The target is a DUF3757 domain-containing protein from Stenotrophomonas.

Target sequence: MKYVHGLLLLCLSTGVAGTAAAQEEHCPSPGSIRALPHGLYLVDDPGSPRWLGIAQGGVGGAVTGFASGIVRPHADDETIGFLHGCSYHLQRGEILLKHEDGNDLVALKNLPAWERKKGLFGIVYHECTGPAQVCRFSR

Starting nanobody, numbered sequentially along the chain: QVQLQESGGGLVQAGGSLRLSCAASGSIVSIAVMTWYRQAPGKQREWVATMLSEDMLKYASSVEGRFTLSRDNAKNTVYLQMNSLKPEDTAVYYCNLYRRGVDYWGQGTQVTVSS

Backbone model:
């Protein structure tokens, strides 16, 4: 028992490469979004990726809530797709925030939170309308 | 700790071009919001353009189509290419860097457009 415990500790120390397993991400919370002048929106929290958005036309104002996460499926595997972004309600309209790495390929996480939808012209996408923190994905 | 150094201003005739540079000390330009402002004598400071990323830029309507933002991350520098300059573009141009609630300002560079 004590000898086996010692061997497990050695295996854990040699397995430091497991740091790559901590890359699960989620849509930023509405409270983390900073409205900048001139219709600009930024998430810039320490230790997190940036999220960026530009409001157009009469769209703007304070962030009022999370709307959805949006992933466009990759043709062969519906659990993998291109991260379109995370959308939010504003006082006037909605804003899409883009991850700083753009429309990267991601794997959906917390699959029950993602609903397969068919939009205009039969285009398929995955939508997560739950709280932002349950709309999860990994790279 | 971030220091900004603007350059590229000068005197130019109407219709001419200038390229302003804003060089930052340290590797911050790729992860910051970069903004140009300008101020003519006796006027309020006016927003000109903002870069959130290389693909996410916004311009004031008075300069859109004539001014272009770009950056060189290796040099930690943002550029403002100013084409089709008008006498109304005459001002001191200021570079601003915004990161995590902190604004950093340059000293400004004078642009003078003669008619």
């Amino acid at each position: 028992m004590k000898y086996v415990h010692g061997l497990l500790l050695l295996c854990l120390s040699t397995g430091v490469a497991g740091t790559a397993a901590a890359q699960e991400e989620h849509c930023p919370s509405p409270g983390s979004i900073r409205a900048l002048p001139h219709g600009l929106y930024l998430v810039d929290d320490p230790g997190s990726p940036r999220w960026l958005g530009i409001a157009q036309g009469g769209v703007g104002g304070a962030v009022t809530g999370f709307a959805s996460g949006i992933v466009r499926p990759h043709a062969d595997d519906e659990t993998i797709g291109f991260l379109h972004g995370c959308s939010y309600h504003l006082q006037r309209g909605e804003i899409l925030l883009k991850h700083e790495d753009g429309n990267d390929l991601v794997a959906l996480k917390n699959l029950p939170a993602w609903e397969r939808k068919k939009g205009l012209f039969g285009i398929v996408y995955h939508e997560c309308t739950g709280p932002a923190q349950v709309c999860r994905f990994s790279r | 700790q971030v220091q900004l150094q603007e350059s590229g201003g000068g005197l130019v005739q109407a219709g001419g071009s200038l390229r302003l540079s804003c060089a930052a000390s340290g590797s911050i330009v790729s992860i910051a919001v970069m903004t140009w402002y300008r101020q003519a004598p006796g006027k309020q400071r006016e927003w000109v353009a903002t870069m959130l990323s290389e693909d996410m830029l916004k311009y004031a309507s008075s300069v859109e189509g004539r001014f272009t933002l770009s950056r060189d991350n290796a040099k930690n520098t943002v550029y403002l290419q100013m084409n089709s300059l008008k006498p109304e573009d005459t001002a001191v141009y200021y570079c601003n860097l915004y990161r995590r609630g902190v604004d950093y300002w340059g000293q400004g560079t004078q642009v003078t457009v003669s008619s």

All structures and outcomes here are computed predictions, and none has been confirmed by experiment.

Q: What happens with valine in place of Tyr98, in the binder's CDR3?

A: Predicted binding is greatly reduced. Tyr98 hydrogen-bonds to the target's Arg34 and rests against its Leu36 and Leu42, whereas the valine candidate cannot be placed reliably on the target. Valine is short and has no polar group, so it probably leaves Arg34 without a partner. The starting design remains the running best.

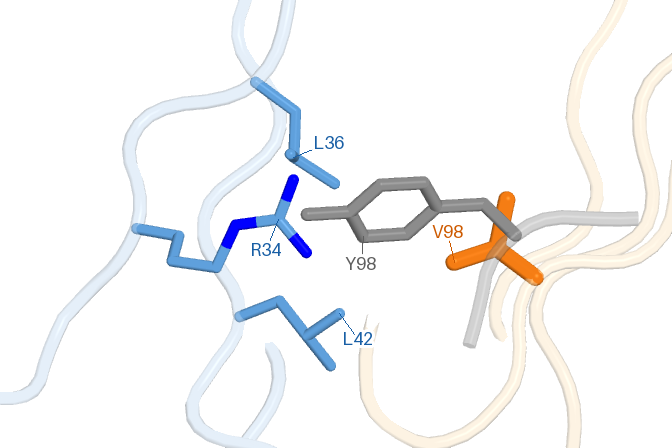
Valine in place of Tyr98 near the target's Arg34, Leu36 and Leu42, with the old side chain gray, the new one orange and target residues blue. Only one of the repeated predictions is pictured each time, with dashes for its possible hydrogen bonds; the text counts only contacts that most of the models share.

Q: How does leucine in place of Ile31, in CDR1, fare?

A: Predicted binding is improved, and this candidate becomes the running best. Ile31 only grazes the target's Arg50, while leucine lightly brushes Asp44 and Glu100 as well. The binder's Arg99 loses a salt bridge to Asp44 but also escapes the like charge of Arg50. That relief may help, though such faint contacts leave the cause uncertain.

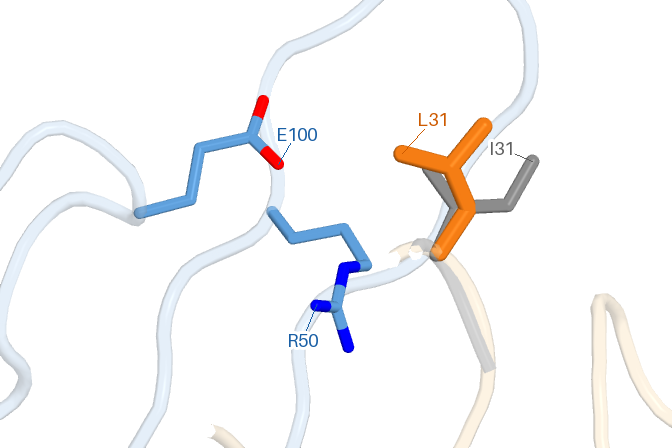
Leucine in place of Ile31, beside the target's Arg50 and Glu100.

Q: What does glutamate in place of the binder's Tyr98 do?

A: It leaves predicted binding essentially unchanged. A salt bridge to the target's Arg34 replaces the hydrogen bond, and the packing on Leu36 and Leu42 disappears. Elsewhere, the binder's Arg99 regains its salt bridge and Met56 and Arg100 add packing, while Val33, Leu52 and Lys58 each lose some. Gains and losses appear to cancel, and the running best keeps Tyr98.

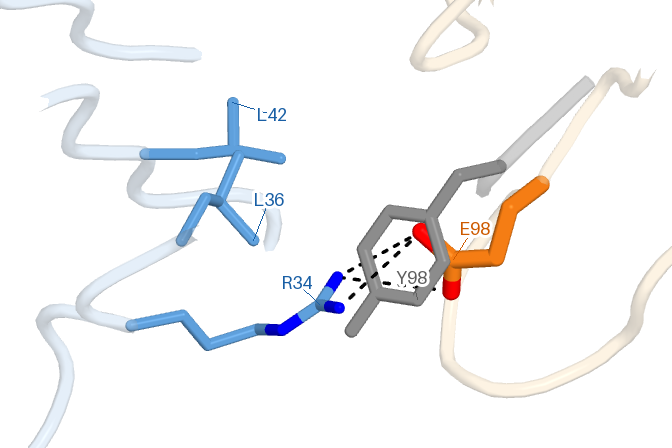
Glutamate in place of Tyr98, with the target's Arg34, Leu36 and Leu42.

Q: And asparagine in place of Arg99, next door in CDR3?

A: Predicted binding is sharply reduced, so Arg99 stays. In the running best, this arginine makes only marginal contact with the target's Asp44. Asparagine hydrogen-bonds to the target's Arg50 instead, while the binder's Ser30 loses its backbone hydrogen bond to that residue. Despite small gains elsewhere, the new bond may come at the expense of a more useful one.

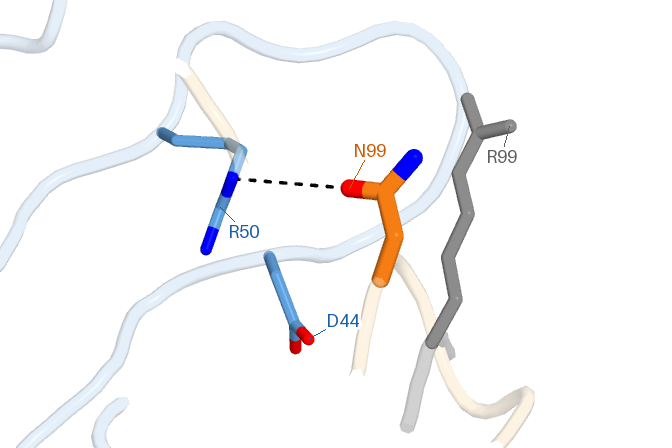
Asparagine in place of Arg99, near the target's Asp44 and Arg50.

Q: What follows from aspartate in place of the binder's Leu31?

A: The mutation greatly reduces predicted binding and is dropped. Leucine lies at the fringe of the target's Asp44, Arg50 and Glu100, and with aspartate no dependable pose emerges. An acid could in principle pair with Arg50, but it would also have acidic neighbours and is costly to shield from water.

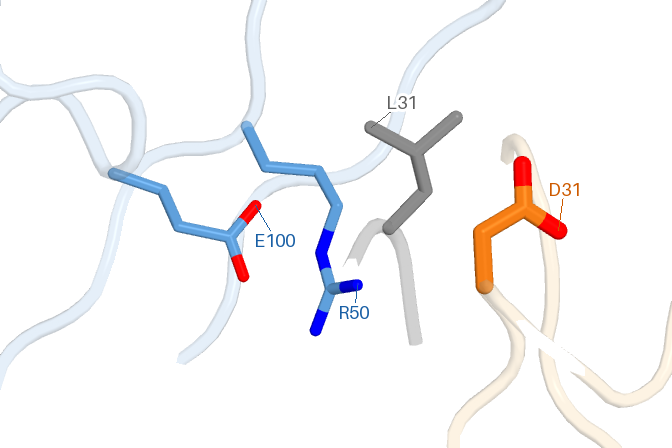
Aspartate in place of Leu31, with the target's Arg50 and Glu100.

Q: What is the effect of leucine in place of Met56, in CDR2?

A: Predicted binding is much reduced, and Met56 is retained. Methionine lies across the target's Leu52, Gly53 and Ile54, while the leucine candidate has no trustworthy placement. Both side chains are hydrophobic, so shape is the likely issue: a flexible, unbranched chain can follow a surface that a branched one cannot.

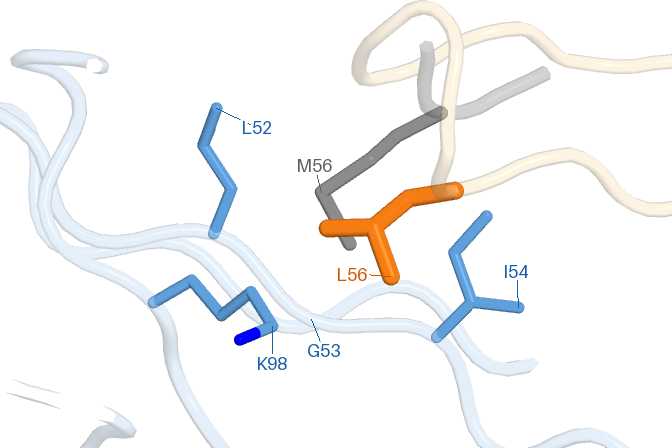
Leucine in place of Met56, by the target's Leu52, Gly53, Ile54 and Lys98.

Q: How does the binder respond to serine in place of Lys58, also in CDR2?

A: Its predicted binding is heavily reduced. Lysine hydrogen-bonds to the target's backbone at His38 and Ala55 and lays its carbon chain against Leu40 and Ile54. With serine, the modelled complex is too uncertain to interpret. Serine is presumably too short for either job, and the running best keeps Lys58.

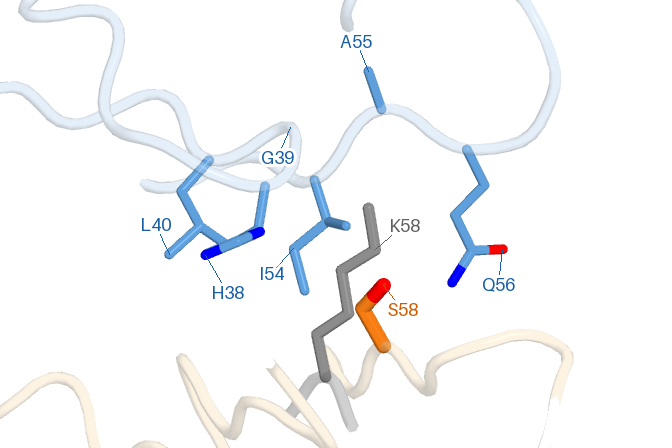
Serine in place of Lys58, with the target's His38, Leu40, Ile54 and Ala55 among the residues drawn.

Q: What about tryptophan in place of the binder's Tyr98?

A: Predicted binding is greatly reduced, and the mutation is set aside. No reliable pose is found to compare with tyrosine's contacts to the target's Arg34, Leu36 and Leu42. Tryptophan is bulkier and lacks an oxygen to accept a hydrogen bond from arginine. Together with valine and glutamate, this suggests that a partner for Arg34 matters more than hydrophobic surface.

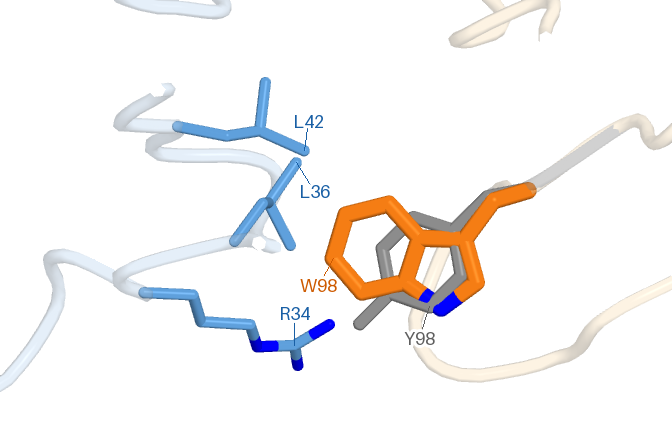
Tryptophan in place of Tyr98, laid onto the earlier design's pose near the target's Arg34, Leu36 and Leu42.

Q: Where does phenylalanine in place of Leu57, in CDR2, lead?

A: It leads to strongly reduced predicted binding, so Leu57 remains. Leucine only skims the target's Ile54, yet the phenylalanine candidate fails to settle convincingly on the target. So slight a contact does not explain the loss; perhaps the ring disturbs the neighbouring Met56 and Lys58 of the binder.

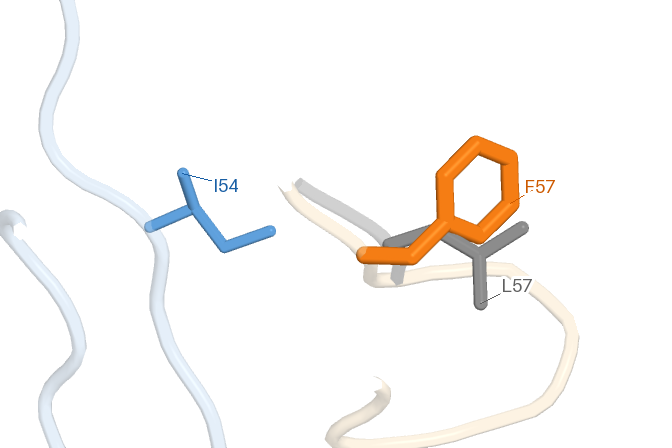
Phenylalanine in place of Leu57, next to the target's Ile54.

Q: What changes with valine in place of the binder's Leu31?

A: Predicted binding is reduced, and leucine stays. Valine just reaches the target's Arg50 and loses leucine's light contacts with Asp44 and Glu100. The binder's Arg99 again forms a salt bridge with Asp44 and again sits near Arg50. This resembles the arrangement with isoleucine, suggesting that side chains branched next to the backbone suit this position less well.

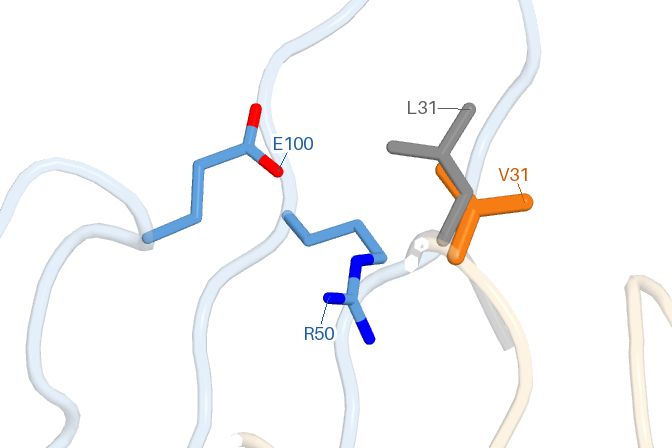
Valine in place of Leu31, near the target's Arg50 and Glu100.

Q: What comes of isoleucine in place of the binder's Leu52, in CDR2?

A: Predicted binding is drastically reduced, and the running best stands. This leucine nestles against the target's Leu40, Leu52 and Ile54, whereas isoleucine yields no credible pose. The two are isomers, so the likely cause is the position of the branch, which may spoil a close fit to this hydrophobic patch.

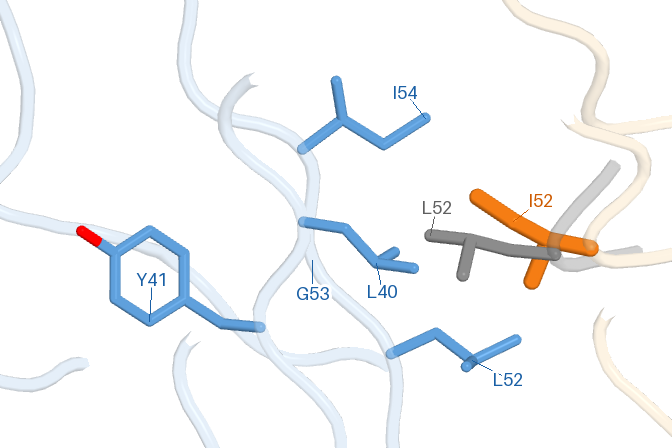
Isoleucine in place of the binder's Leu52, facing the target's Leu40, Leu52 and Ile54.

Q: How does aspartate in place of the binder's Tyr98 turn out?

A: Predicted binding is improved, and Asp98 joins Leu31 in the running best. Aspartate trades tyrosine's hydrogen bond and packing for a salt bridge with the target's Arg34, despite lying near the like-charged Asp44. The binder's Arg100 gains packing on Asp44, while its Val33 and Leu52 lose some. Glutamate also bridges to Arg34 without a net gain, so charge alone is not the explanation. The shorter side chain may hold the pair in a better geometry.

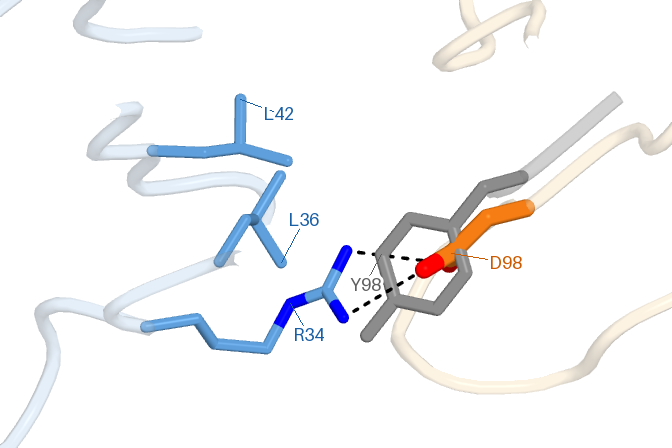
Aspartate in place of Tyr98, with the target's Arg34, Leu36 and Leu42.

Q: What results from tyrosine in place of Arg100, in CDR3?

A: The candidate shows improved predicted binding and takes over as the running best. Arginine hydrogen-bonds to the target's Asp44 through both its backbone and its side chain, and leans on Asp44 and Pro46. Tyrosine keeps the backbone bond, gives up the other and spreads its packing across Asp44, Asp45 and Pro46. Aromatic rings often stack well on proline, which may be why a flat side chain suits this acidic loop better than a positive one.

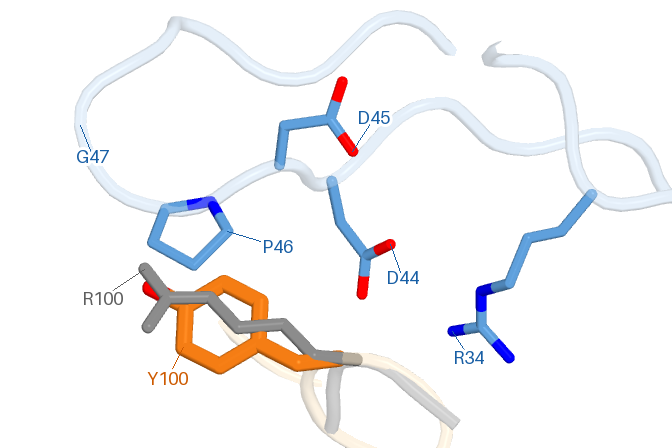
Tyrosine in place of Arg100, with the target's Arg34, Asp44, Asp45, Pro46 and Gly47.

Q: With Asp98 and Tyr100 now in the binder, what does aspartate in place of Leu31 do?

A: Predicted binding is again greatly reduced, and Leu31 is kept. This time a pose is available, and both leucine and aspartate merely graze the target's Arg50, with no salt bridge forming. The contacts do not account for the loss, which may reflect an unpaired charge or a change in the shape of CDR1.

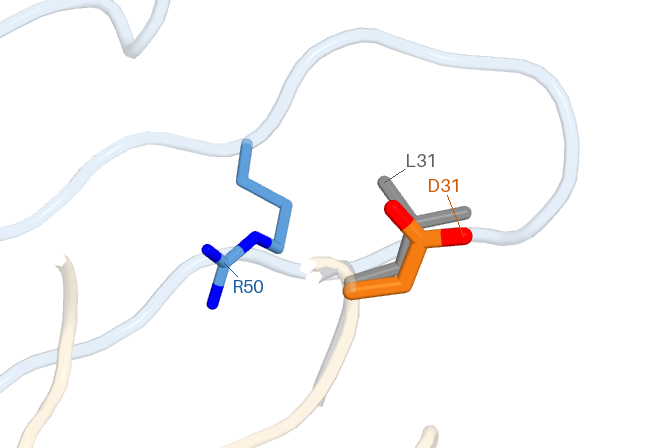
Aspartate in place of Leu31, beside the target's Arg50.

Q: What happens with valine in place of Ser53, in CDR2?

A: Predicted binding is reduced by a wide margin, so Ser53 stays. Serine hardly meets the target's Leu52, while valine packs against it. More contact evidently does not guarantee a better prediction, and the cause is not apparent at the interface. A branched residue may strain the binder's loop.

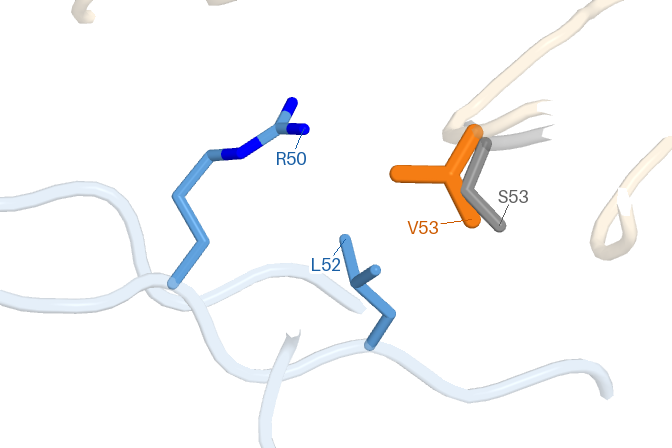
Valine in place of Ser53, near the target's Arg50 and Leu52.

Q: How does lysine in place of the binder's Leu57 compare?

A: Predicted binding is about unchanged, and the running best keeps leucine. Either side chain makes only glancing contact with the target's Ile54. Tolerance of a charge suggests a largely exposed position, although the phenylalanine candidate shows that it does not accept everything.

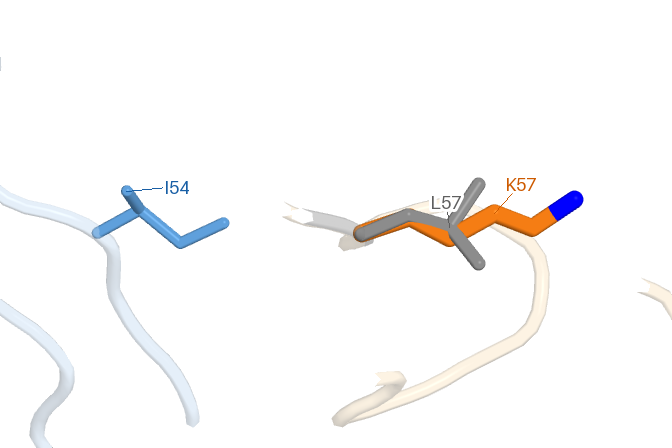
Lysine in place of Leu57, next to the target's Ile54.

Q: What does glycine in place of the binder's Tyr100 do?

A: It greatly reduces predicted binding and is not carried forward. The backbone hydrogen bond to the target's Asp44 survives, but the packing on Asp44, Asp45 and Pro46 is gone, and the binder's Met56 loses contact with the target's Lys98. The backbone bond alone seems insufficient, and glycine may also loosen CDR3.

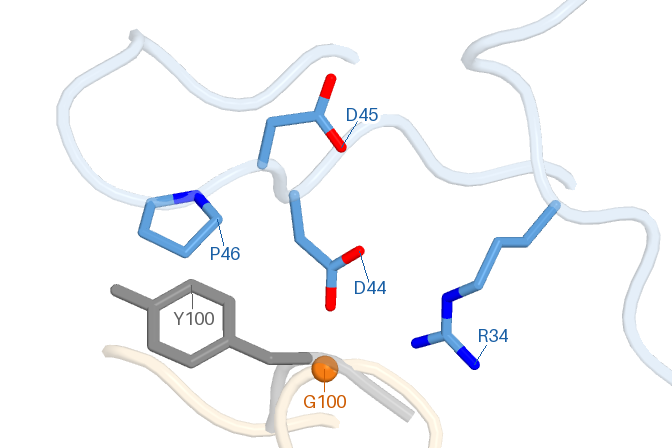
Glycine in place of Tyr100, with the target's Arg34, Asp44, Asp45 and Pro46.

The best design overall carries Leu31, Asp98 and Tyr100. Its interface is modelled with confidence, and its predicted binding is greatly improved over the start.

Final sequence: QVQLQESGGGLVQAGGSLRLSCAASGSIVSLAVMTWYRQAPGKQREWVATMLSEDMLKYASSVEGRFTLSRDNAKNTVYLQMNSLKPEDTAVYYCNLDRYGVDYWGQGTQVTVSS

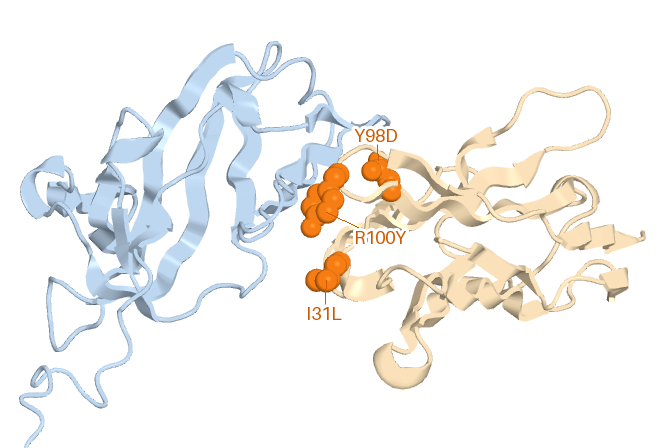
The whole final complex, with the target pale blue, the binder pale orange and the side chains that differ from the start as orange spheres.

For this target, the predictions favor a CDR3 that serves both a positive charge and a loop. Binder position 98 needs an oxygen-bearing partner for the target's Arg34, with aspartate ahead of glutamate and tyrosine. Position 100 does best with tyrosine lying along the target's Asp44, Asp45 and Pro46 while its backbone bonds to Asp44.

In CDR2, the predictions favor closely fitted side chains: the binder's Leu52 on the target's Leu40 and Leu52, a flexible Met56 on the target's Leu52 and Lys98, and a long Lys58 reaching over Leu40 to the backbone of His38. The binder's Ser30, Val33, Trp47 and Thr50 also contact the target but are untested. At the margins, leucine is preferred at binder position 31, serine at 53 and arginine at 99, while 57 accepts leucine or lysine.

The predictions argue against valine or tryptophan at 98, glycine at 100, asparagine at 99, aspartate or valine at 31, valine at 53, phenylalanine at 57 and serine at 58. Even conservative swaps, such as isoleucine at 52 or leucine at 56, are disfavored, suggesting that this target's hydrophobic patch depends on exact shape.